The target is a CYTH domain-containing protein from Treponema.

Target sequence: MTEIEIKARVKDRAGLEERLNEIATFTMQVFRDDTYYGLTKETRCKLRVRRETLLTGGGEEKKTLLTYKRKEMRTLPDGSSSEVNDEKETAIQDADVLEAFLKDSGFLVTLKKHKDVKDWELCVKKESFPKEAEIGQDLTATFELCNVPPLGDFLEIEILSPVDNPCAIEAIQKKLHELLALVGIGEDQIENRYYSELLRAYGNQFA

Starting nanobody, numbered sequentially along the chain: EVQLVESGGGLVQAGGSLRLSCVASGITLEKDINAWYRQPPGNERDWVATIFKKLTIYADSVKGRFTVSRDNAKNTLYLQMNSLEPEDTATYYCWDFDNDIWGQGTLVTVSS

Modelled complex:
Amino acid sequence: MTEIEIKARVKDRAGLEERLNEIATFTMQVFRDDTYYGLTKETRCKLRVRRETLLTGGGEEKKTLLTYKRKEMRTLPDGSSSEVNDEKETAIQDADVLEAFLKDSGFLVTLKKHKDVKDWELCVKKESFPKEAEIGQDLTATFELCNVPPLGDFLEIEILSPVDNPCAIEAIQKKLHELLALVGIGEDQIENRYYSELLRAYGNQFA
Amino acid sequence: EVQLVESGGGLVQAGGSLRLSCVASGITLEKDINAWYRQPPGNERDWVATIFKKLTIYADSVKGRFTVSRDNAKNTLYLQMNSLEPEDTATYYCWDFDNDIWGQGTLVTVSS
């Protein structure tokens, strides 16, 4: 499955939420608190501790995830570099113990991010794609209405594609732009930068 | 055969009004998301308005001047365009979300 997505800034959160409730089906709300760790700026190892609170109907589900990403840069015979990535994720029960160990072992907090997310889903009929895309099934568009302090509100729209041919990717990208327009989000609101880039530019003070 | 056919375009003076129609055949508009787009000469298609059930949404450039509506008995989508400006000159298209089909378009020319 290939994830294809688009992100845009939101001017009127309340109005957009009302429109999403009419066009799509609300599925969940989740709070995510991420803390990123690294040894020093020379290290290739990156760790993320993610604390999630999922709101479902009348209840809450909490879990904590450890994500480990290892990068290795190798010098090729022509003098250029090649990046090797290894990424693993697991649930853990007691992040406080782990974080105490990380800090005692010399890991530094490199970024903190909070994200309040509400999700809606909309069925995208297979007939709405060109035949050349070879999309043989209905797809789901997920609308994520996010608050990312101190950046503000964003809308992310994602479609998971069962195929990855260039025609399918292009068709889905076009569909994502159409979905933004359908909920009243202008092209000038599209944000191509990652949240990490935006947070650094804002001067993230809670590392 | 699934088809959308726009009509009602023409030449109008600035400040005037036009009503565009889009008749659908082979599909039922009532339960789908429908939209109007327009393509100014030499430019890309721009979103104008969306209708779904009772929900209507408009681009900022047309809000307050344009009204989208639907007659389910006639399977027809409408765009009422008031207080027209030369910048509204474009070929207007109706569009159906579930089937990703477009009409052939109807030209609106607003003279100053």
């Amino acid at each position: 499955m290939t994830e294809i997505e688009i992100k845009a800034r939101v001017k009127d959160r309340a109005g957009l939420e009302e429109r999403l409730n009419e066009i799509a089906t609300f599925t969940m709300q989740v709070f995510r608190d991420d803390t990123y760790y690294g040894l020093t700026k020379e290290t290739r190892c990156k760790l993320r501790v993610r604390r999630e609170t999922l709101l479902t109907g009348g209840g809450e589900e909490k879990k904590t995830l450890l994500t480990y990403k290892r990068k290795e840069m190798r010098t090729l015979p022509d003098g250029s570099s090649s990046e090797v990535n290894d990424e693993k994720e697991t649930a853990i029960q007691d992040a406080d113990v782990l974080e105490a160990f990380l800090k005692d072992s010399g890991f530094l907090v490199t970024l903190k991010k909070h994200k309040d997310v509400k999700d809606w889903e909309l069925c995208v009929k297979k007939e709405s794609f060109p035949k050349e895309a070879e999309i043989g099934q209905d797809l789901t568009a997920t609308f994520e209405l996010c608050n990312v302090p101190p950046l503000g509100d964003f809308l992310e729209i994602e479609i998971l594609s069962p195929v990855d041919n260039p025609c399918a990717i292009e068709a889905i990208q076009k569909k994502l732009h159409e979905l933004l327009a359908l909920v009243g989000i202008g092209e000038d609101q599209i944000e191509n930068r990652y949240y990490s880039e935006l947070l650094r530019a804002y001067g993230n003070q809670f590392a | 055969e699934v088809q959308l056919v726009e009509s009602g375009g023409g030449l109008v003076q600035a400040g005037g009004s036009l009503r565009l129609s889009c008749v659908a055949s082979g599909i039922t508009l009532e339960k789908d998301i429908n939209a109007w787009y327009r393509q100014p000469p030499g430019n890309e298609r721009d979103w104008v308005a969306t209708i779904f059930k009772k929900l209507t949404i408009y681009a900022d450039s047309v809000k307050g001047r344009f009204t989208v509506s639907r007659d389910n008995a006639k399977n027809t989508l409408y765009l009422q365009m008031n207080s027209l400006e030369p910048e509204d000159t474009a070929t207007y298209y109706c569009w159906d979300f579930d089937n990703d089909i477009w009409g052939q378009g109807t030209l609106v020319t607003v003279s100053s």

Every structure and outcome here is a computer prediction, and none comes from an experiment.

## Phe52 to Leu

Changing the nanobody's Phe52 to Leu makes predicted binding much weaker. In the starting design, this CDR2 ring rests against Glu22 and Ile23 on a target helix. With leucine, the nanobody has no reliable predicted position on the target. Both side chains are hydrophobic, so the size or flat shape of the ring probably matters. Phe52 stays.

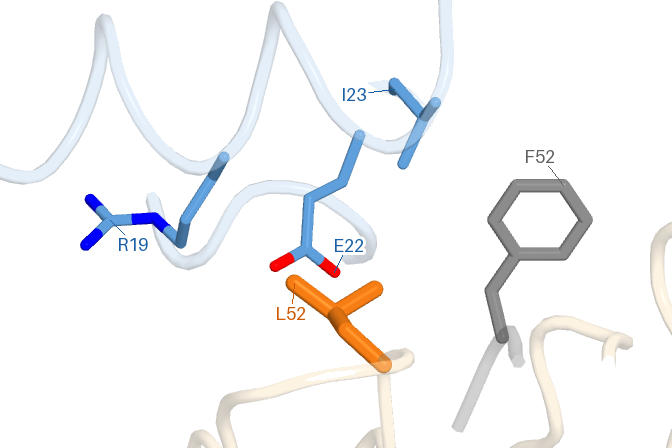
Phe52 to Leu near the target's Arg19, Glu22 and Ile23, with the old side chain in gray, the new one in orange and target residues in blue. Dashes in these pictures mark polar contacts in a single prediction; the description keeps to bonds found in a majority of the models.

## Leu55 to Asp and Asn99 to Ile

This double mutant ranks far worse than the starting design and is dropped. Leu55, in CDR2, lies against the target's Arg19, Glu22 and Ile23, while Asn99, in CDR3, only grazes its Glu127 and Ser128. No convincing complex emerges for the mutant. Aspartate would put a negative charge near the target's Glu22 and remove hydrophobic contact, but either mutation could be responsible.

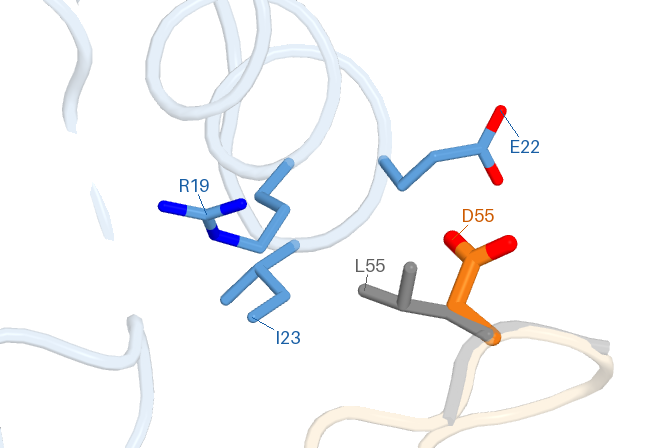
Leu55 to Asp, overlaid on the earlier pose, beside the target's Arg19, Glu22 and Ile23.

## Ile57 to Thr

Swapping Ile57 for Thr gives a better predicted binder, which becomes the best design so far. The CDR2 isoleucine touched the target's Arg19 and Val183. Threonine sits against Leu182, Val183 and Gly184, and hydrogen bonds to the backbone of Ala181 and Leu182. These target residues lie at the end of a helix, where backbone carbonyls often lack partners, so a small side chain with a hydroxyl plausibly suits the spot.

Other contacts shift too. The nanobody's Phe52 reaches the target's Leu182, and Lys54 gains contact and a backbone hydrogen bond with the target's Glu22. Meanwhile, the nanobody's Trp47, Trp95 and Phe97 lose touch with the target's Gly184, Leu182 and Leu122, respectively.

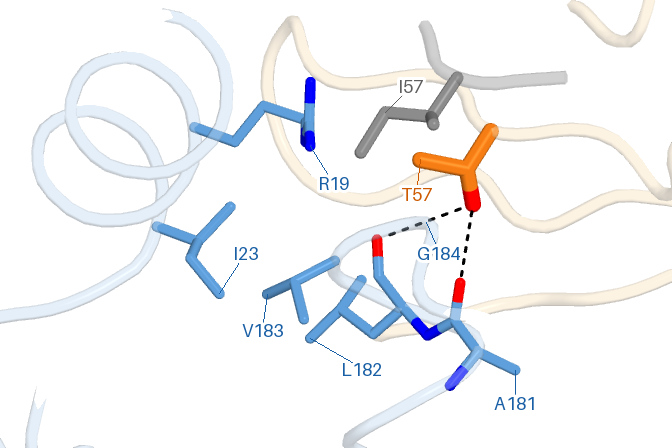
Ile57 to Thr, with the target's Arg19 and the stretch from Ala181 to Gly184.

## Ile33 to Val and Asp100 to Glu

Predicted binding is much weaker when Ile33 becomes Val and Asp100 becomes Glu, so neither is kept. Ile33, in CDR1, touches the target's Leu182, and Asp100, in CDR3, touches its Ser128. One side chain loses a carbon and the other gains one, yet the complex can no longer be modelled with confidence. The fit may be tight at either site, and this pair cannot tell us which.

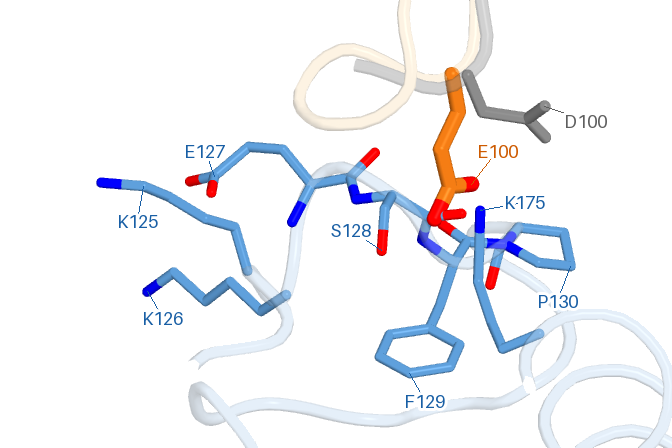
Asp100 to Glu, superimposed on the earlier pose, near the target's Lys125, Glu127, Ser128 and Lys175.

## Ile33 to Phe

With Phe in place of Ile33, the nanobody ranks far below the best design so far, and Ile33 is retained. Isoleucine touched only the target's Leu182, whereas the ring also reaches Ile23 and Leu122. The nanobody's Trp47 and Phe97 pick up contacts as well.

However, its Phe52 loses the target's Leu182, and its Lys54 loses both the packing and the hydrogen bond with the target's Glu22. The larger ring may crowd CDR2 out of place. A residue can gain contacts at its neighbors' expense.

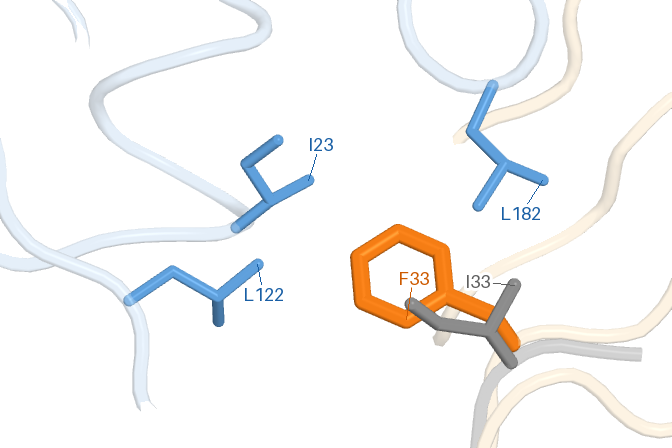
Ile33 to Phe among the target's Ile23, Leu122 and Leu182.

## Lys53 to Trp

Mutating Lys53 to Trp is predicted to weaken binding sharply, and the mutant is set aside. This CDR2 lysine hardly meets the target's Glu22 and Ile23, but with tryptophan the nanobody finds no dependable placement. Such faint contacts do not explain the result. The bulky ring might disturb the loop, or the lost positive charge might matter.

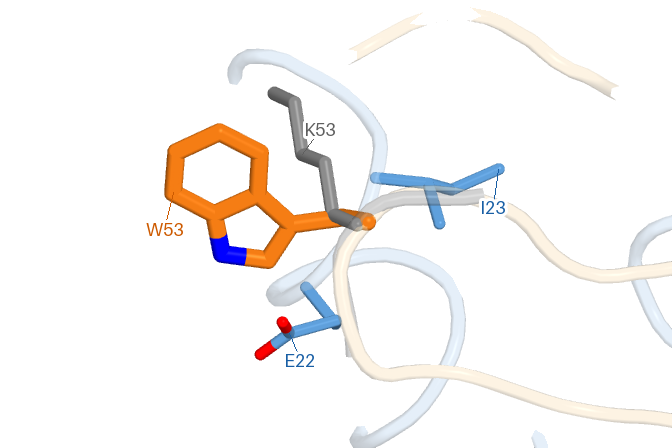
Lys53 to Trp, placed on the earlier pose, next to the target's Glu22 and Ile23.

## Phe97 to Gln

Replacing Phe97 with Gln produces a far poorer predicted binder, so Phe97 remains. In the best design so far, this CDR3 ring nestles against Val124 on a target strand and Lys175, Glu178 and Leu179 on a target helix. The mutant yields no trustworthy pose. Flexible, polar glutamine is probably a poor substitute among the hydrophobic side chains and the carbon stems of the charged ones.

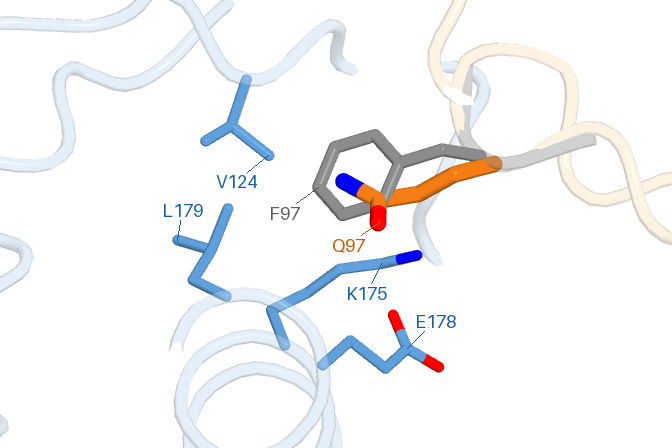
Phe97 to Gln, overlaid on the earlier pose, with the target's Val124, Lys175, Glu178 and Leu179.

## Leu55 to Tyr

The Leu55 to Tyr mutant ranks much worse and is discarded. Leucine now fits against the target's Arg19, Ile23 and Leu182, spanning two helices. With tyrosine, the nanobody's position becomes uncertain. Taken with the earlier double mutant containing aspartate here, this suggests a preference for a medium-sized nonpolar side chain.

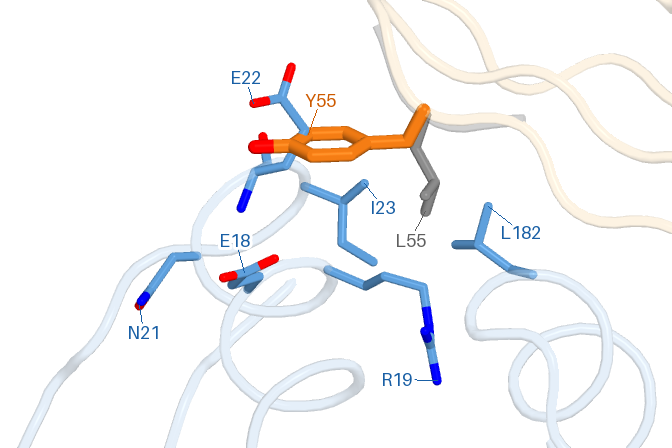
Leu55 to Tyr, shown on the earlier pose, near the target's Arg19, Glu22, Ile23 and Leu182.

## Thr57 to Leu

Predicted binding falls steeply when Thr57 becomes Leu, so threonine stays. Leucine has no hydroxyl for the backbone of the target's Ala181 and Leu182, and no credible complex is found. Lost hydrogen bonds are unlikely to be the whole story, since the starting isoleucine lacked them too. Threonine and isoleucine both branch right next to the backbone, and that shape may fit better than leucine's.

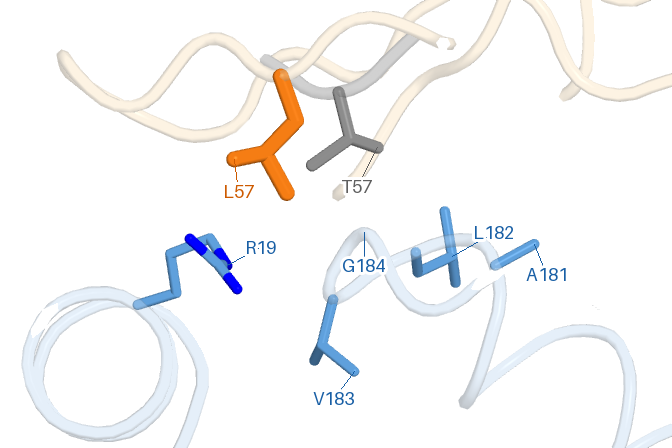
Thr57 to Leu beside the target's Arg19, Ala181, Leu182, Val183 and Gly184.

## Asp100 to Gly

Turning Asp100 into Gly makes a much poorer predicted binder, and the mutation is not kept. Aspartate touches only the target's Ser128, which seems too little to explain why the mutant has no settled pose. Glycine removes a charge and frees the backbone, so it may loosen CDR3.

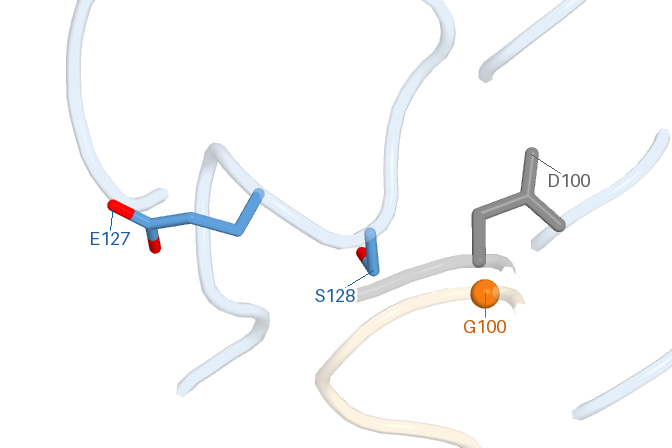
Asp100 to Gly near the target's Glu127 and Ser128.

## Phe52 to Tyr and Thr57 to Val

Together, these mutations rank far worse, and both are dropped. In the best design so far, Phe52 rests on the target's Ile23, Leu122 and Leu182, while Thr57 hydrogen bonds to the target backbone. Tyrosine brings a hydroxyl to a hydrophobic patch, and valine removes one from a polar site. Either could explain why the mutant cannot be placed reliably.

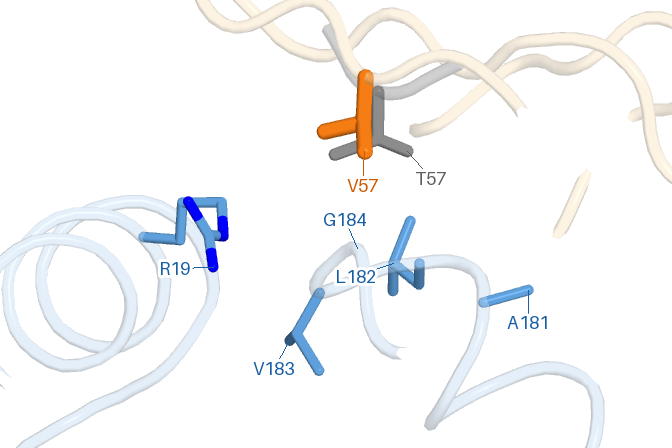
Thr57 to Val with the target's Arg19 and residues Ala181 through Gly184.

## Phe52 to Pro

Proline at position 52 greatly weakens predicted binding, and Phe52 is kept. The ring's contacts with the target's Ile23, Leu122 and Leu182 give way to an uncertain pose. Proline is likely too short to cover that patch, and its constrained backbone could also reshape CDR2.

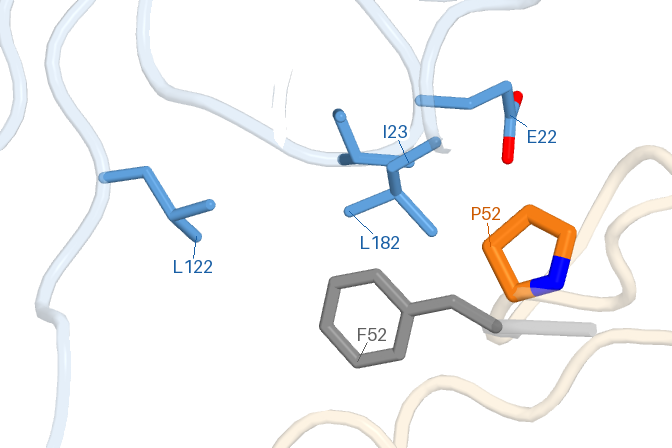
Phe52 to Pro facing the target's Glu22, Ile23, Leu122 and Leu182.

## Phe52 to Trp and Asp100 to Tyr

The mutant carrying Trp52 and Tyr100 is a far poorer predicted binder and goes no further. It adds bulk both at the hydrophobic patch under Phe52 and where Asp100 meets the target's Ser128, and no clear binding arrangement results. The two effects cannot be separated, although every replacement so far at either position has come with a large drop.

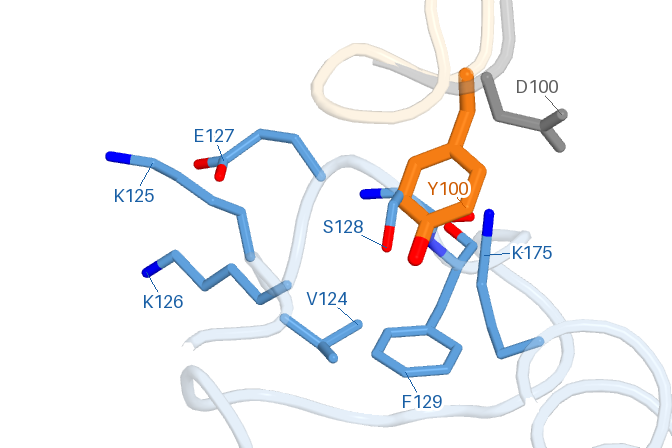
Asp100 to Tyr, laid over the earlier pose, near the target's Lys125, Glu127, Ser128 and Lys175.

## Asp98 to Ala

Changing Asp98 to Ala ranks much worse, so aspartate remains. This CDR3 residue lies against the target's Lys125 and shares a backbone-to-backbone hydrogen bond with its Ser128. Alanine could in principle keep that bond, yet the mutant has no reliable pose. That points to the side chain, perhaps its negative charge beside the lysine.

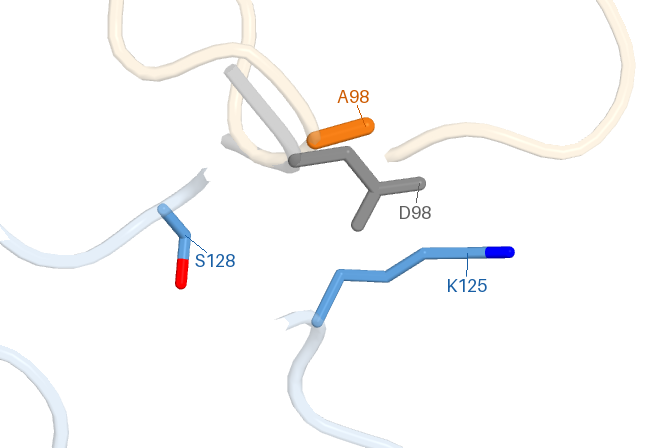
Asp98 to Ala, superimposed on the earlier pose, with the target's Lys125 and Ser128.

## Lys54 to Arg and Asn99 to Tyr

Predicted binding is stronger with Arg54 and Tyr99, and this mutant becomes the best design so far. In CDR2, arginine keeps lysine's packing and backbone hydrogen bond with the target's Glu22 and adds a salt bridge to it. In CDR3, tyrosine lies against the target's Glu127, which asparagine only brushed. Both larger side chains may simply reach their partners more easily, but neither can be credited alone.

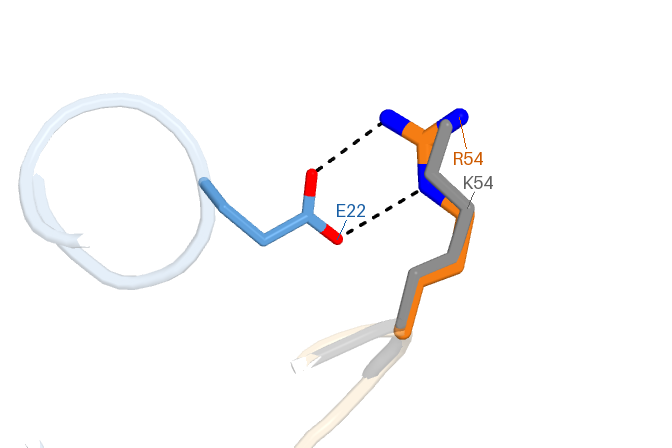
Lys54 to Arg alongside the target's Glu22.

## Trp95 to Tyr

Substituting Tyr for Trp95 is predicted to strengthen binding, making this the new best design so far. The CDR3 tryptophan leaned on the target's Glu178. Tyrosine keeps that contact and adds hydrogen bonds to both Lys175 and Glu178. Its hydroxyl can donate and accept, which likely suits these oppositely charged neighbors on the helix. The nanobody's Asp100 also gains a salt bridge with the target's Lys175.

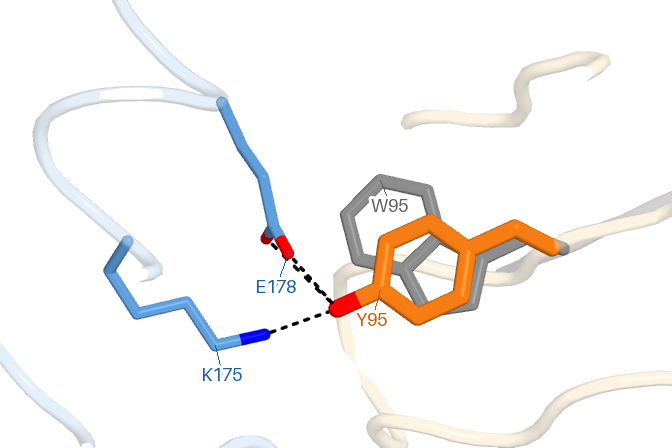
Trp95 to Tyr with the target's Lys175 and Glu178.

## Tyr95 to Ile

Mutating Tyr95 to Ile gives a much poorer predicted binder, so tyrosine stays. The hydrogen bonds to the target's Lys175 and Glu178 disappear, and isoleucine makes no consistent contact with the target. The nanobody's Phe97 also loses the target's Val124, Lys175 and Leu179. An aromatic residue at 95, whether tryptophan or tyrosine, seems to help hold Phe97 in place.

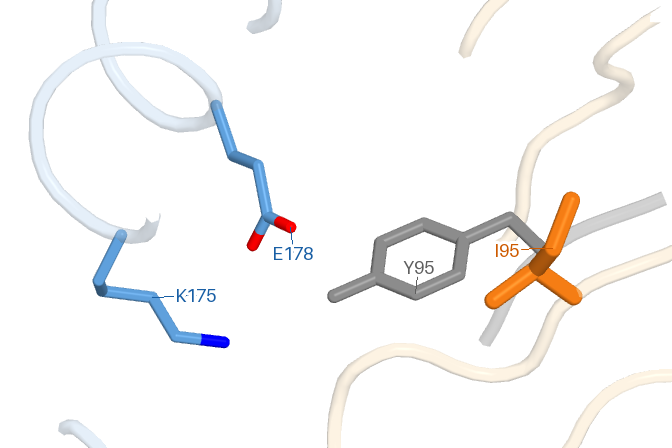
Tyr95 to Ile near the target's Lys175 and Glu178.

## Phe97 to Tyr

The Phe97 to Tyr mutant ranks far worse and is not carried forward. Phenylalanine sits against the target's Val124, Lys175, Glu178 and Leu179, with a backbone hydrogen bond to Lys175. One added hydroxyl leaves the complex without a convincing pose. As with glutamine, the site appears to disfavor a polar group, and it may lack room for the extra atom.

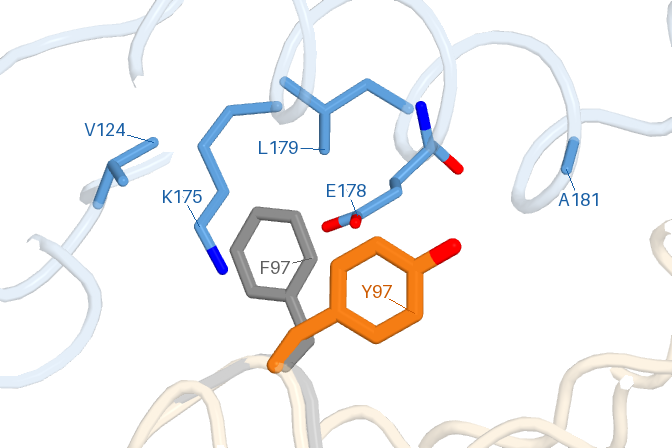
Phe97 to Tyr, overlaid on the earlier pose, among the target's Val124, Lys175, Glu178, Leu179 and Ala181.

## What this target wants

The best design overall carries Lys54 to Arg, Ile57 to Thr, Trp95 to Tyr and Asn99 to Tyr. It ranks far better than the starting nanobody, and its interface is predicted with confidence.

Final sequence: EVQLVESGGGLVQAGGSLRLSCVASGITLEKDINAWYRQPPGNERDWVATIFKRLTTYADSVKGRFTVSRDNAKNTLYLQMNSLEPEDTATYYCYDFDYDIWGQGTLVTVSS

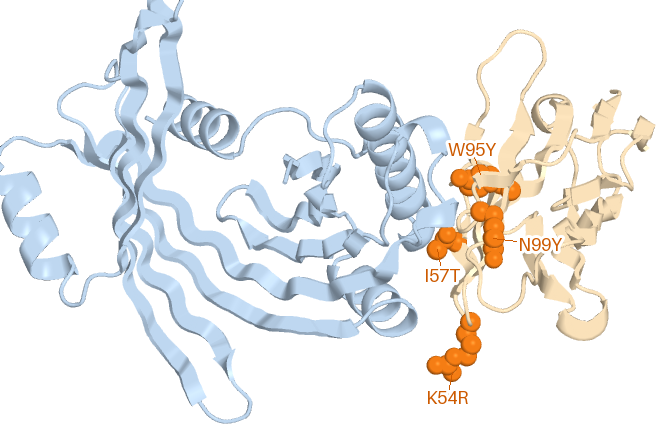
The whole final complex, with the target in pale blue, the nanobody in pale orange and side chains that differ from the start as orange spheres.

The predictions favor a closely fitted hydrophobic center. The nanobody's Ile33, Thr50 and Phe52 gather on the target's Leu182, with Phe52 also covering Ile23 and Leu122. Beside them, the nanobody's Leu55 meets the target's Arg19 and Ile23, and framework Trp47 touches the target's Ala181. A second phenylalanine, at 97, occupies the site formed by the target's Val124, Lys175, Glu178 and Leu179.

Around that center, they favor well-placed polar groups: Thr57 for the backbone at the end of the target helix, and Tyr95 for the target's Lys175 and Glu178. Aspartates at 98 and 100 form salt bridges with the target's Lys125 and Lys175, respectively, although Asp100 also sits near the like-charged Glu178. Arg54 and Tyr99 are favored as a pair, against the target's Glu22 and Glu127. In the final model, Arg54 keeps its packing and backbone hydrogen bond but shows no salt bridge, so that bridge is uncertain.

The predictions argue against replacing either phenylalanine, putting bulky rings at 33, 53 or 55, using leucine at 57 or isoleucine at 95, and trimming away either aspartate. Resemblance to the original residue is a weak guide here: tyrosine helps where its hydroxyl finds partners, at 95, and is strongly disfavored at 97.